Q: What surface does the binder cover on its target, a Nif11 domain/cupin domain protein from Sedimentisphaera?

The target sequence is MQPENIFENLPEDFPEGEQFDQLCSKAGVTIERIISQGHKTAEGKWLCSEKNEWVFVLKGEGVLEFQHAGQVRLKRGDYCFIPAGSRHRVADTSHEEKTIWLAIHF

The starting binder, a 63-residue minibinder, is GEEEAKAAFIILAEILQDIAEDHGSKRLEEIADQFMEEAEKEPNPKKLAKLLLRFLDILEEEN

Modelled complex:
Amino acid sequence: MQPENIFENLPEDFPEGEQFDQLCSKAGVTIERIISQGHKTAEGKWLCSEKNEWVFVLKGEGVLEFQHAGQVRLKRGDYCFIPAGSRHRVADTSHEEKTIWLAIHF
Amino acid sequence: GEEEAKAAFIILAEILQDIAEDHGSKRLEEIADQFMEEAEKEPNPKKLAKLLLRFLDILEEEN
Repeated sequence: MQPENIFENLPEDFPEGEQFDQLCSKAGVTIERIISQGHKTAEGKWLCSEKNEWVFVLKGEGVLEFQHAGQVRLKRGDYCFIPAGSRHRVADTSHEEKTIWLAIHF
Repeated sequence: GEEEAKAAFIILAEILQDIAEDHGSKRLEEIADQFMEEAEKEPNPKKLAKLLLRFLDILEEEN
């Protein structure tokens, strides 16, 4: 089942952390919605994927940290390219509102 | 590479077109089609992001 409206069916709470909704998995491309509110990657942990990622912030804001390259703040309308193999983490997300990310992995 | 990114944006464009069709909305269809046109050219992430946000604004209005 795919959400038909990216702003609908948002969780009221986050018992297992950020919510990830897969919108599409086709031809090696995965597109997902990620919903955060005050979440961040645990201190000392880094995310790393074999796939490239374009990530857009559709609502709210977040901060990404790249190992050896500093932080970037993304707000509504901002996007970031994360190359395959790049170590990164979510350093912070808005506590005041839900942040909706659209992630395209390829 | 750029070809892989283009393919990914085209797949996103197909999803937006499907959503627009499901809603029966000509406004959404027009934006989704513009997104597809931009994705099929040399993709410009800034233009694509603006079109995506506009699509989502309209989707909220018609919800």

A: The site spans several beta strands and neighboring loops, including the stretch near the target's N-terminus. The starting binder has no reliable placement there. Every structure and outcome described here is computed rather than measured.

Q: What do the binder substitutions L52K and L53Y do?

A: They are computed to be unfavorable. Both replace leucines in helix 3, one with a charge and one with a ring. Neither design docks convincingly, so no contact explains the difference, and the start remains the parent sequence.

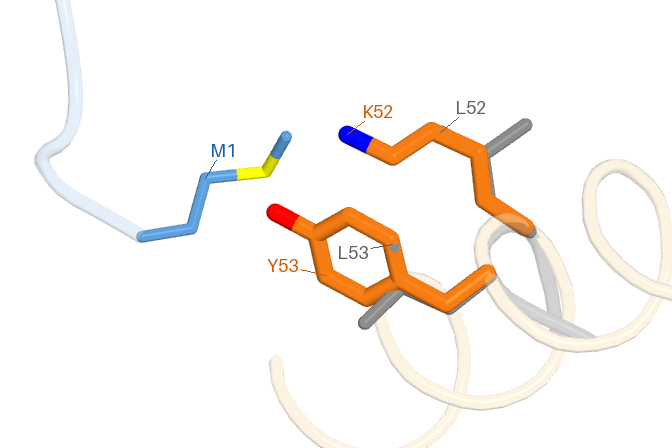
L53Y and L52K near target Met1, with the old binder laid onto the new pose, old side chains gray, new ones orange and target residues blue. In every panel, a dashed line is a polar contact in that particular model; the discussion ignores those that don't recur across predictions.

Q: What about L12N with I15Q?

A: This pair is computed to be unfavorable too, and is dropped. Amides replace two greasy side chains in helix 1, perhaps removing useful nonpolar surface, but the placement stays uncertain.

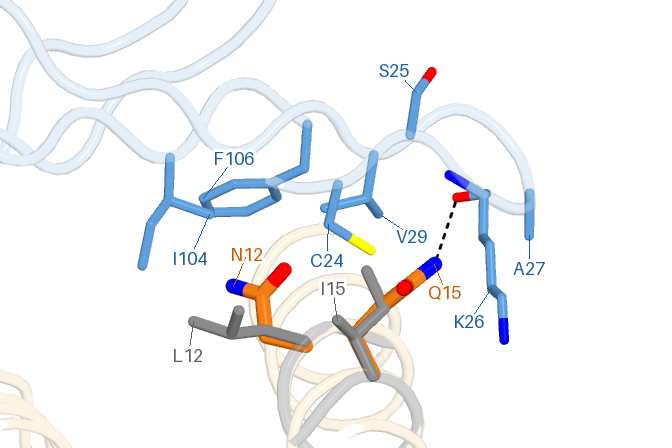
L12N and I15Q near target Cys24, Lys26, Val29 and Ile104, with the old binder laid onto the new pose.

Q: And E4I with L52W?

A: The computed effect is unfavorable, so the parent sequence stands. Helix 1 loses a charge and helix 3 gains bulk, with no dependable pose to interpret.

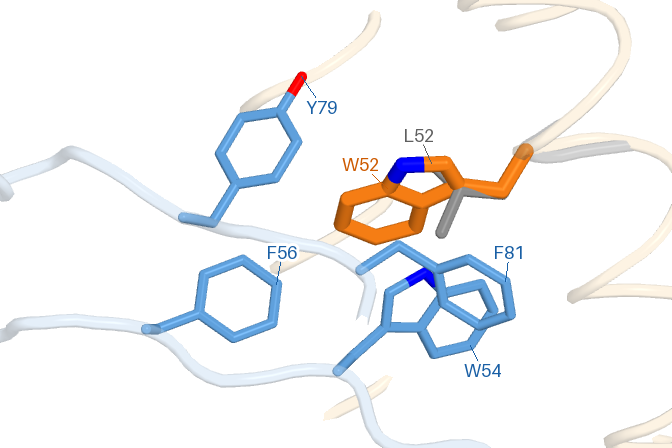
L52W near target Trp54, Phe56, Tyr79 and Phe81, with the old binder laid onto the new pose.

Q: How do A5Q and I19M fare?

A: They are computed to be strongly favorable, and this variant becomes the parent sequence. Helices 1 and 3 now have a defined place on the target. Binder Gln5 hydrogen-bonds to target Trp54 and rests against it and Phe106, a reach alanine lacks. Farther along helix 1, flexible Met19 lies on target Glu4, Asn5 and Ile6. Either substitution, or both, could be responsible.

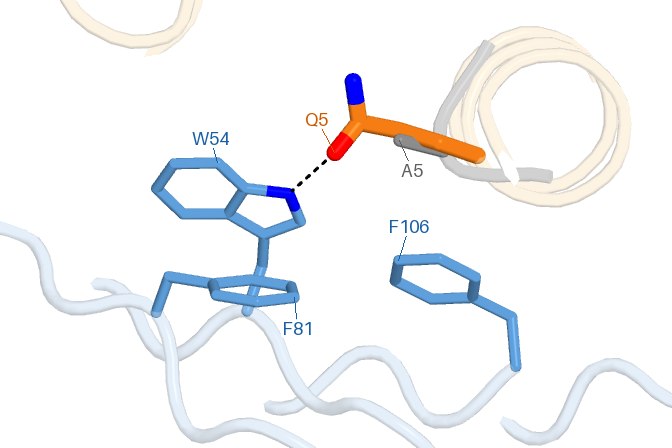
A5Q with target Trp54, Phe81 and Phe106.

Q: What happens with I11L and L52M?

A: The variant is computed to be strongly unfavorable and is discarded. Binder Ile11 touches target Cys24, Lys26, Val29 and Ile31, whereas leucine misses Ile31. Binder Leu52 meets target Phe56, Leu58 and Leu102, whereas methionine keeps only Leu58. The salt bridge from binder Glu14 to target Lys26 also goes. Shape seems to matter here as well as hydrophobicity.

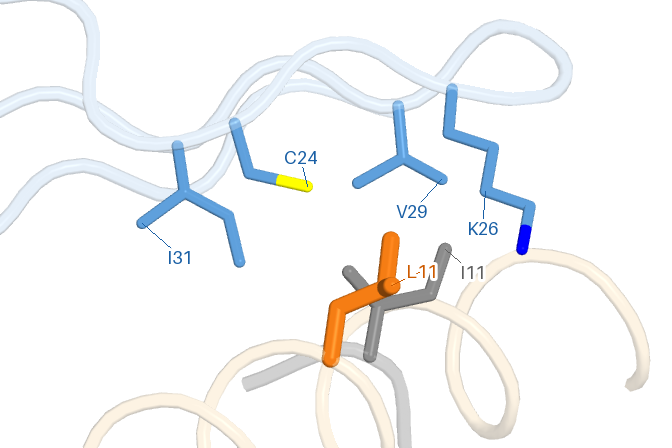
I11L with target Cys24, Lys26, Val29 and Ile31.

Q: What of A8W with L52I?

A: These are computed to be very unfavorable, and the parent sequence stays. The binder no longer docks reliably. Its Ala8 sits against target Val29 and Phe106, where tryptophan may not fit, and isoleucine's early branch may disturb the packing at 52.

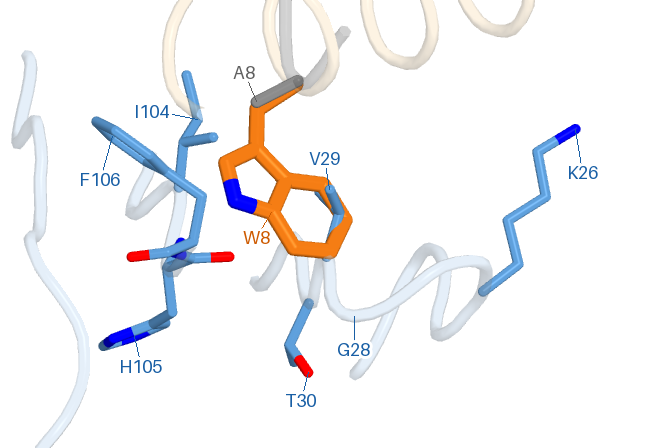
A8W near target Val29, Ile104 and Phe106, with the variant laid onto the earlier design's pose.

Q: And E14D with I15F?

A: The pair is computed to be about neutral and is not adopted. The binder's shorter Asp14 still pairs with target Lys26. Binder Ile15 only grazes target Leu23, Cys24 and Ile31, while phenylalanine settles on Leu23. However, binder Phe9 loses target Phe56 and Ile104, so gains and losses may cancel.

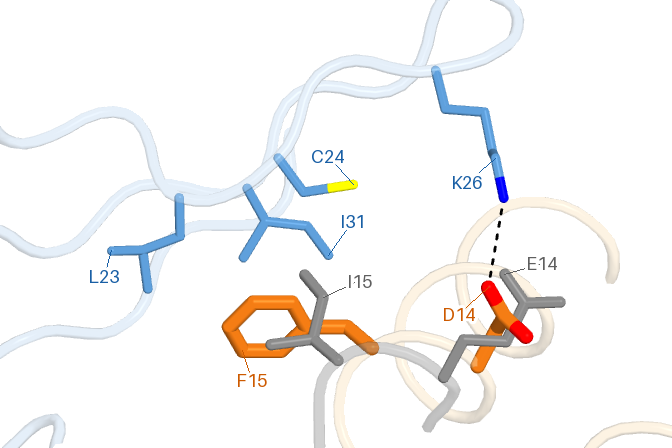
I15F and E14D with target Leu23, Cys24, Lys26 and Ile31.

Q: How about Q5E and A49G?

A: Together they are computed to be strongly unfavorable, so neither is kept. Binder Glu5 retains glutamine's hydrogen bond and packing, but puts a charge against aromatic rings. Binder Ala49 touches target Phe56 and Tyr79, while glycine only brushes Phe56 and may also loosen helix 3.

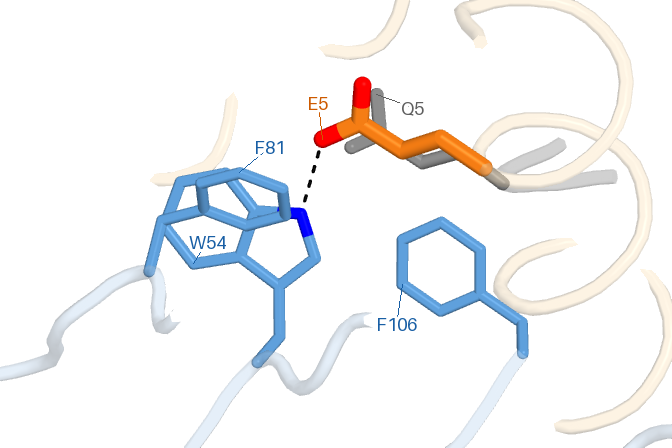
Q5E with target Trp54, Phe81 and Phe106.

Q: What do L56V and L59Q bring?

A: A favorable computed change, giving a new parent sequence. Binder Val56 keeps leucine's contacts with target Phe7 and Leu58. Binder Gln59 still lies on target Asn5 and Phe7, and its amide adds a hydrogen bond to the Ile6 backbone, which leucine's side chain cannot make. Binder Glu60 also pairs with target Lys59. These polar links plausibly help, although binder Asp22 now sits near the like charge of target Glu4.

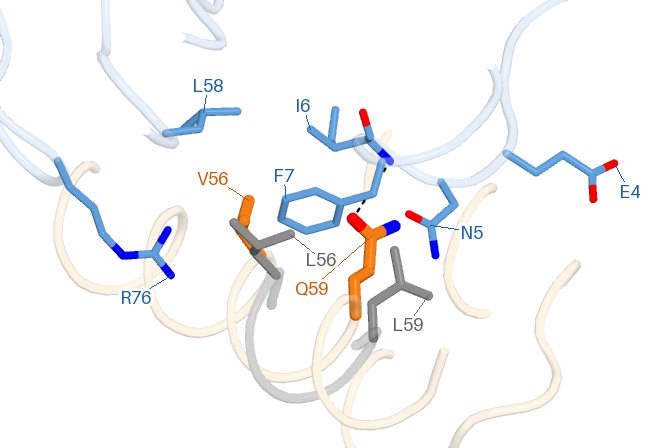
L59Q and L56V with target Glu4, Asn5, Ile6, Phe7, Leu58 and Arg76.

Q: And P45I with L53M?

A: This variant is computed to be favorable and takes over as the parent sequence. Binder Ile45 keeps proline's contacts with target Trp54 and Tyr79 and adds Phe56. Binder Met53 keeps leucine's contacts with target Arg76 and Gly77 and adds Leu58. Both seem to cover the hydrophobic strands more fully, so the credit cannot be divided.

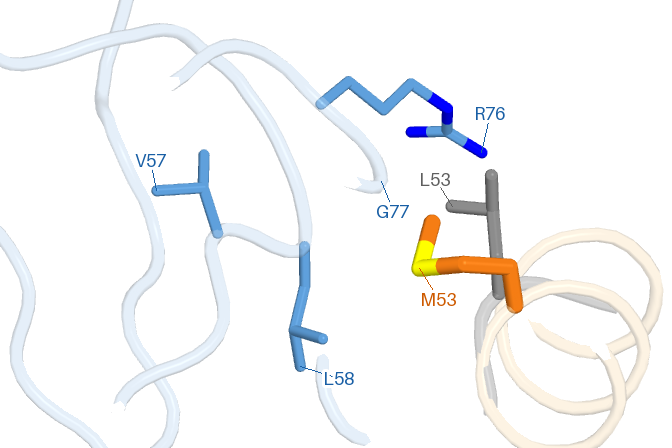
L53M with target Val57, Leu58, Arg76 and Gly77.

Q: What follows from Q5F and L12Y?

A: They are computed to be unfavorable and are left behind. Binder Phe5 still meets target Trp54 and Phe106 but loses the hydrogen bond. Binder Tyr12 adds target Ile104 to leucine's Ile31 and Leu102, yet binder Ile11 and Ile15 both lose Ile31. The ring may displace its neighbors.

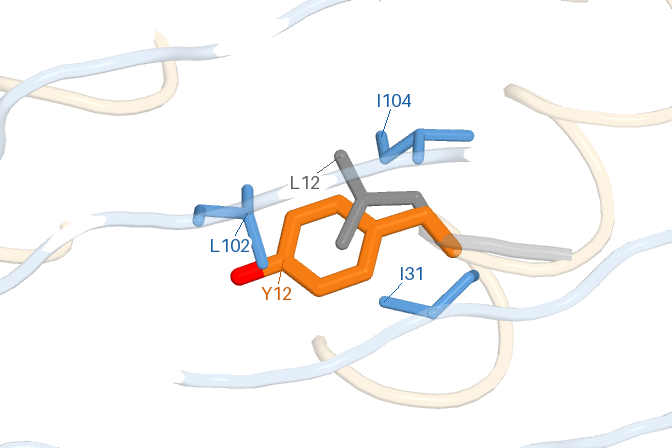
L12Y with target Ile31, Leu102 and Ile104.

Q: How does A8R with I45V turn out?

A: It is computed to be highly unfavorable, leaving the parent sequence in place. The binder shifts: its Arg8 loses target Val29, its Val45 keeps only Trp54, and its Gln5 no longer hydrogen-bonds to Trp54. A long, charged side chain probably suits the nonpolar spot at 8 poorly, and valine may be too short at 45.

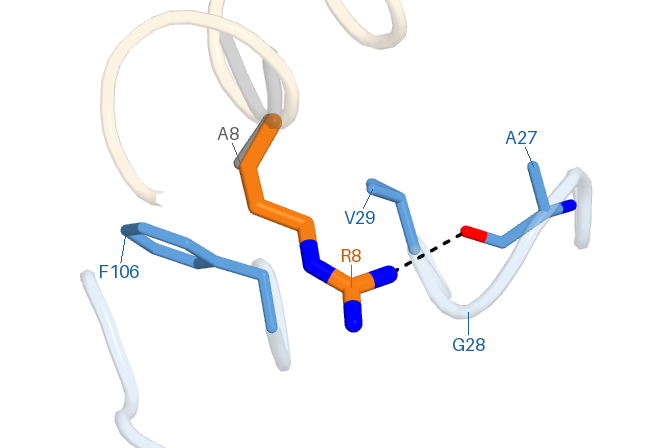
A8R near target Ala27, Gly28, Val29 and Phe106, with the old binder laid onto the new pose.

Q: What about A49R and N63Q?

A: The computed effect is essentially neutral, and the parent sequence stays. Binder Arg49 keeps alanine's contacts with target Phe56 and Tyr79 and hydrogen-bonds to the Gly77 backbone, so there appears to be room here. Binder Met53 loses target Arg76, however, and the binder's terminal residue trades target Asn5 for Phe7.

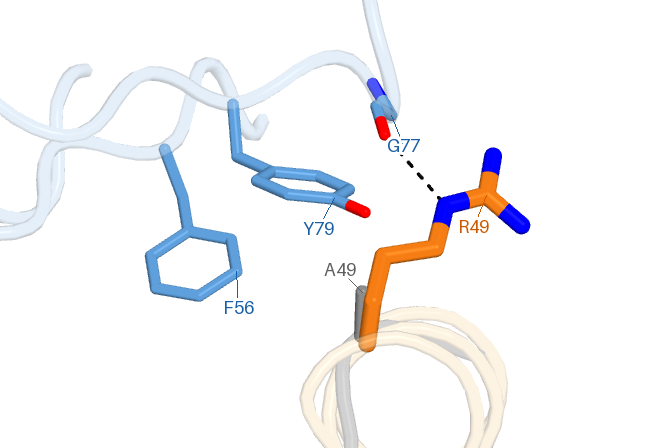
A49R with target Phe56, Gly77 and Tyr79.

Q: And A8L with N63L?

A: These are computed to be strongly unfavorable and are not retained. Binder Leu8 adds target Ile104, but binder Phe9 loses that residue and binder Ile11 loses Ile31, suggesting crowding. Binder Leu63 touches target Phe7 instead of Asn5, as glutamine does in the neutral variant, which puts more suspicion on position 8.

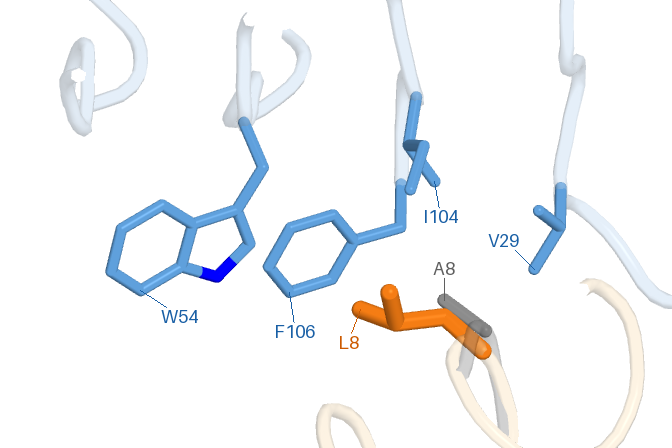
A8L with target Val29, Trp54, Ile104 and Phe106.

Q: What do G1V and K46W do?

A: The pair is computed to be unfavorable and is set aside. Binder position 1 skims target Phe106 before and after, with valine also grazing Asn52. Binder Trp46, like lysine, hardly reaches target Tyr79. These faint contacts do not explain the decline.

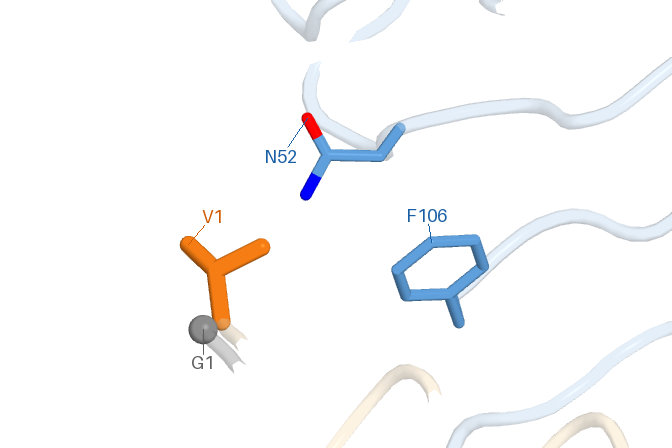
G1V with target Asn52 and Phe106.

Q: And G1R with E60D?

A: Unfavorable is again the computed result, so the parent sequence holds. Binder Arg1 finds no lasting partner. Binder Glu60 forms salt bridges with target Lys59 and Arg76, while aspartate keeps only the packing on Phe7. Being one carbon shorter, it probably cannot reach those charges.

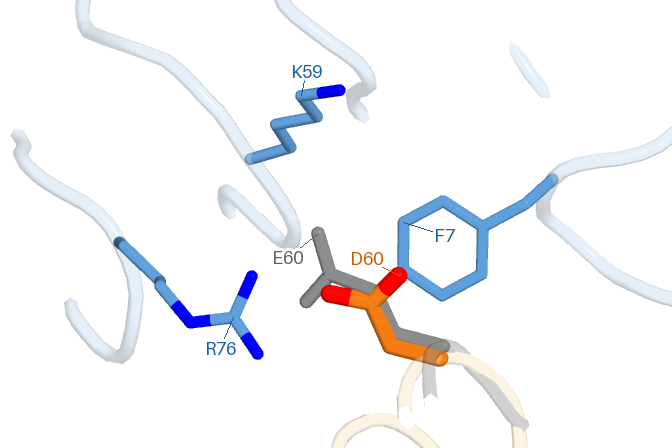
E60D with target Phe7, Lys59 and Arg76.

Q: How do D22R and K46M compare?

A: They are computed to make little difference and are not carried forward. Binder Arg22 removes the like-charge pairing with target Glu4 and hydrogen-bonds to the Gln2 backbone, while binder Met46 remains marginal to target Tyr79. Solvent may screen charges at this edge, muting any benefit.

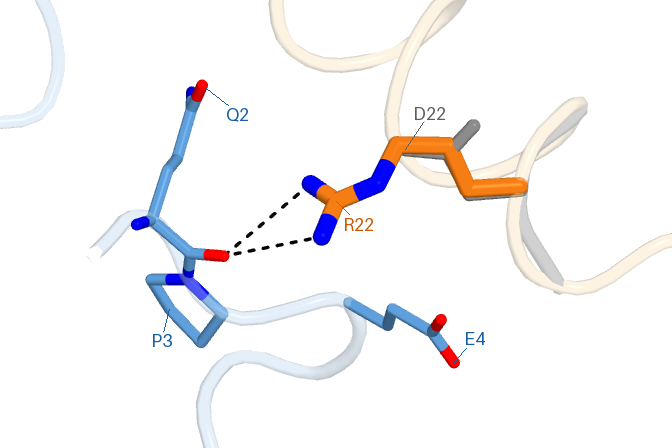
D22R with target Gln2, Pro3 and Glu4.

Q: What about A8W with Q59Y?

A: This combination is computed to be strongly unfavorable and is dropped. Binder Trp8 spreads onto target Trp54, Phe56 and Ile104, but binder Phe9 loses Trp54 and Phe56, and binder Gln5 loses its hydrogen bond. Binder Tyr59 hydrogen-bonds to target Asn5 and Glu8, giving up glutamine's bonds to the Glu4 and Ile6 backbone. The new contacts seem to displace better ones.

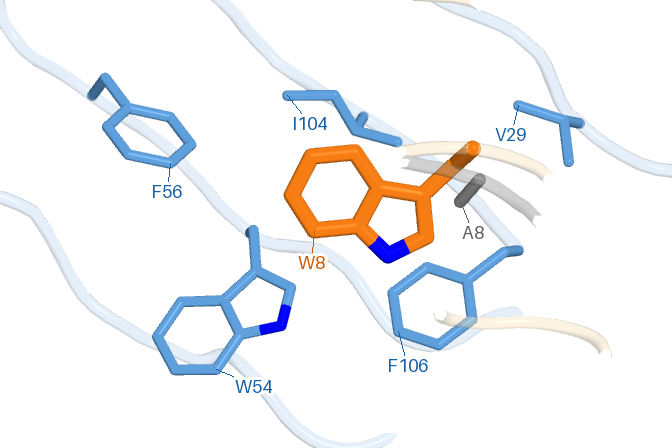
A8W with target Val29, Trp54, Phe56, Ile104 and Phe106.

Q: And L52R with E60W?

A: The variant is computed to be very unfavorable, and the parent sequence is unchanged. No reliable pose survives. Arginine would bring a charge to target Phe56, Leu58 and Leu102, and tryptophan cannot form salt bridges with target Lys59 and Arg76. Either could be damaging.

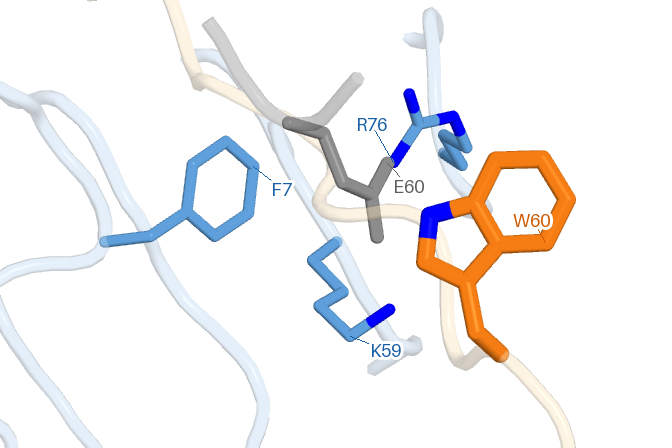
E60W near target Phe7, Lys59 and Arg76, with the variant laid onto the earlier design's pose.

Q: Which design is best overall?

A: The one carrying A5Q, I19M, P45I, L53M, L56V and L59Q. It is computed to be far more favorable than the start, with a confidently predicted interface.

Its sequence is GEEEQKAAFIILAEILQDMAEDHGSKRLEEIADQFMEEAEKEPNIKKLAKLLMRFVDIQEEEN

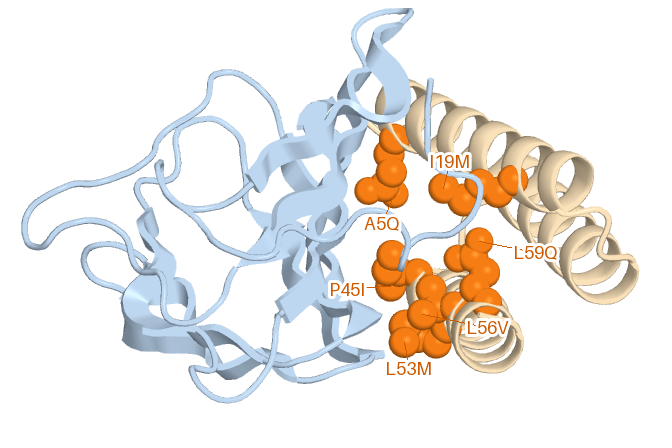
The whole final complex, with the target pale blue, the binder pale orange and side chains that differ from the start as orange spheres.

Q: What does this target want from a binder?

A: The predictions favor two helices with closely fitted nonpolar side chains. On binder helix 1, Ala8, Phe9, Ile11, Leu12 and Ile15 cover a patch that includes target Val29, Ile31, Ile104 and Phe106, while Met19 reaches the N-terminal loop. On binder helix 3, Ile45, Ala49, Leu52, Met53 and Val56 cover target Trp54, Phe56, Leu58 and Tyr79.

Around that core, they favor neutral amides at binder positions 5 and 59, hydrogen-bonding to target Trp54 and the loop's backbone. Acids at binder 14, 57 and 60 meet target Lys26, Arg76 and Lys59, with glutamate's length apparently needed at 60.

Because substitutions come in pairs, individual preferences are inferences. Still, the predictions argue against enlarging binder Ala8, replacing Leu52, removing the side chain at 49, or adding bulk that costs neighboring residues their contacts.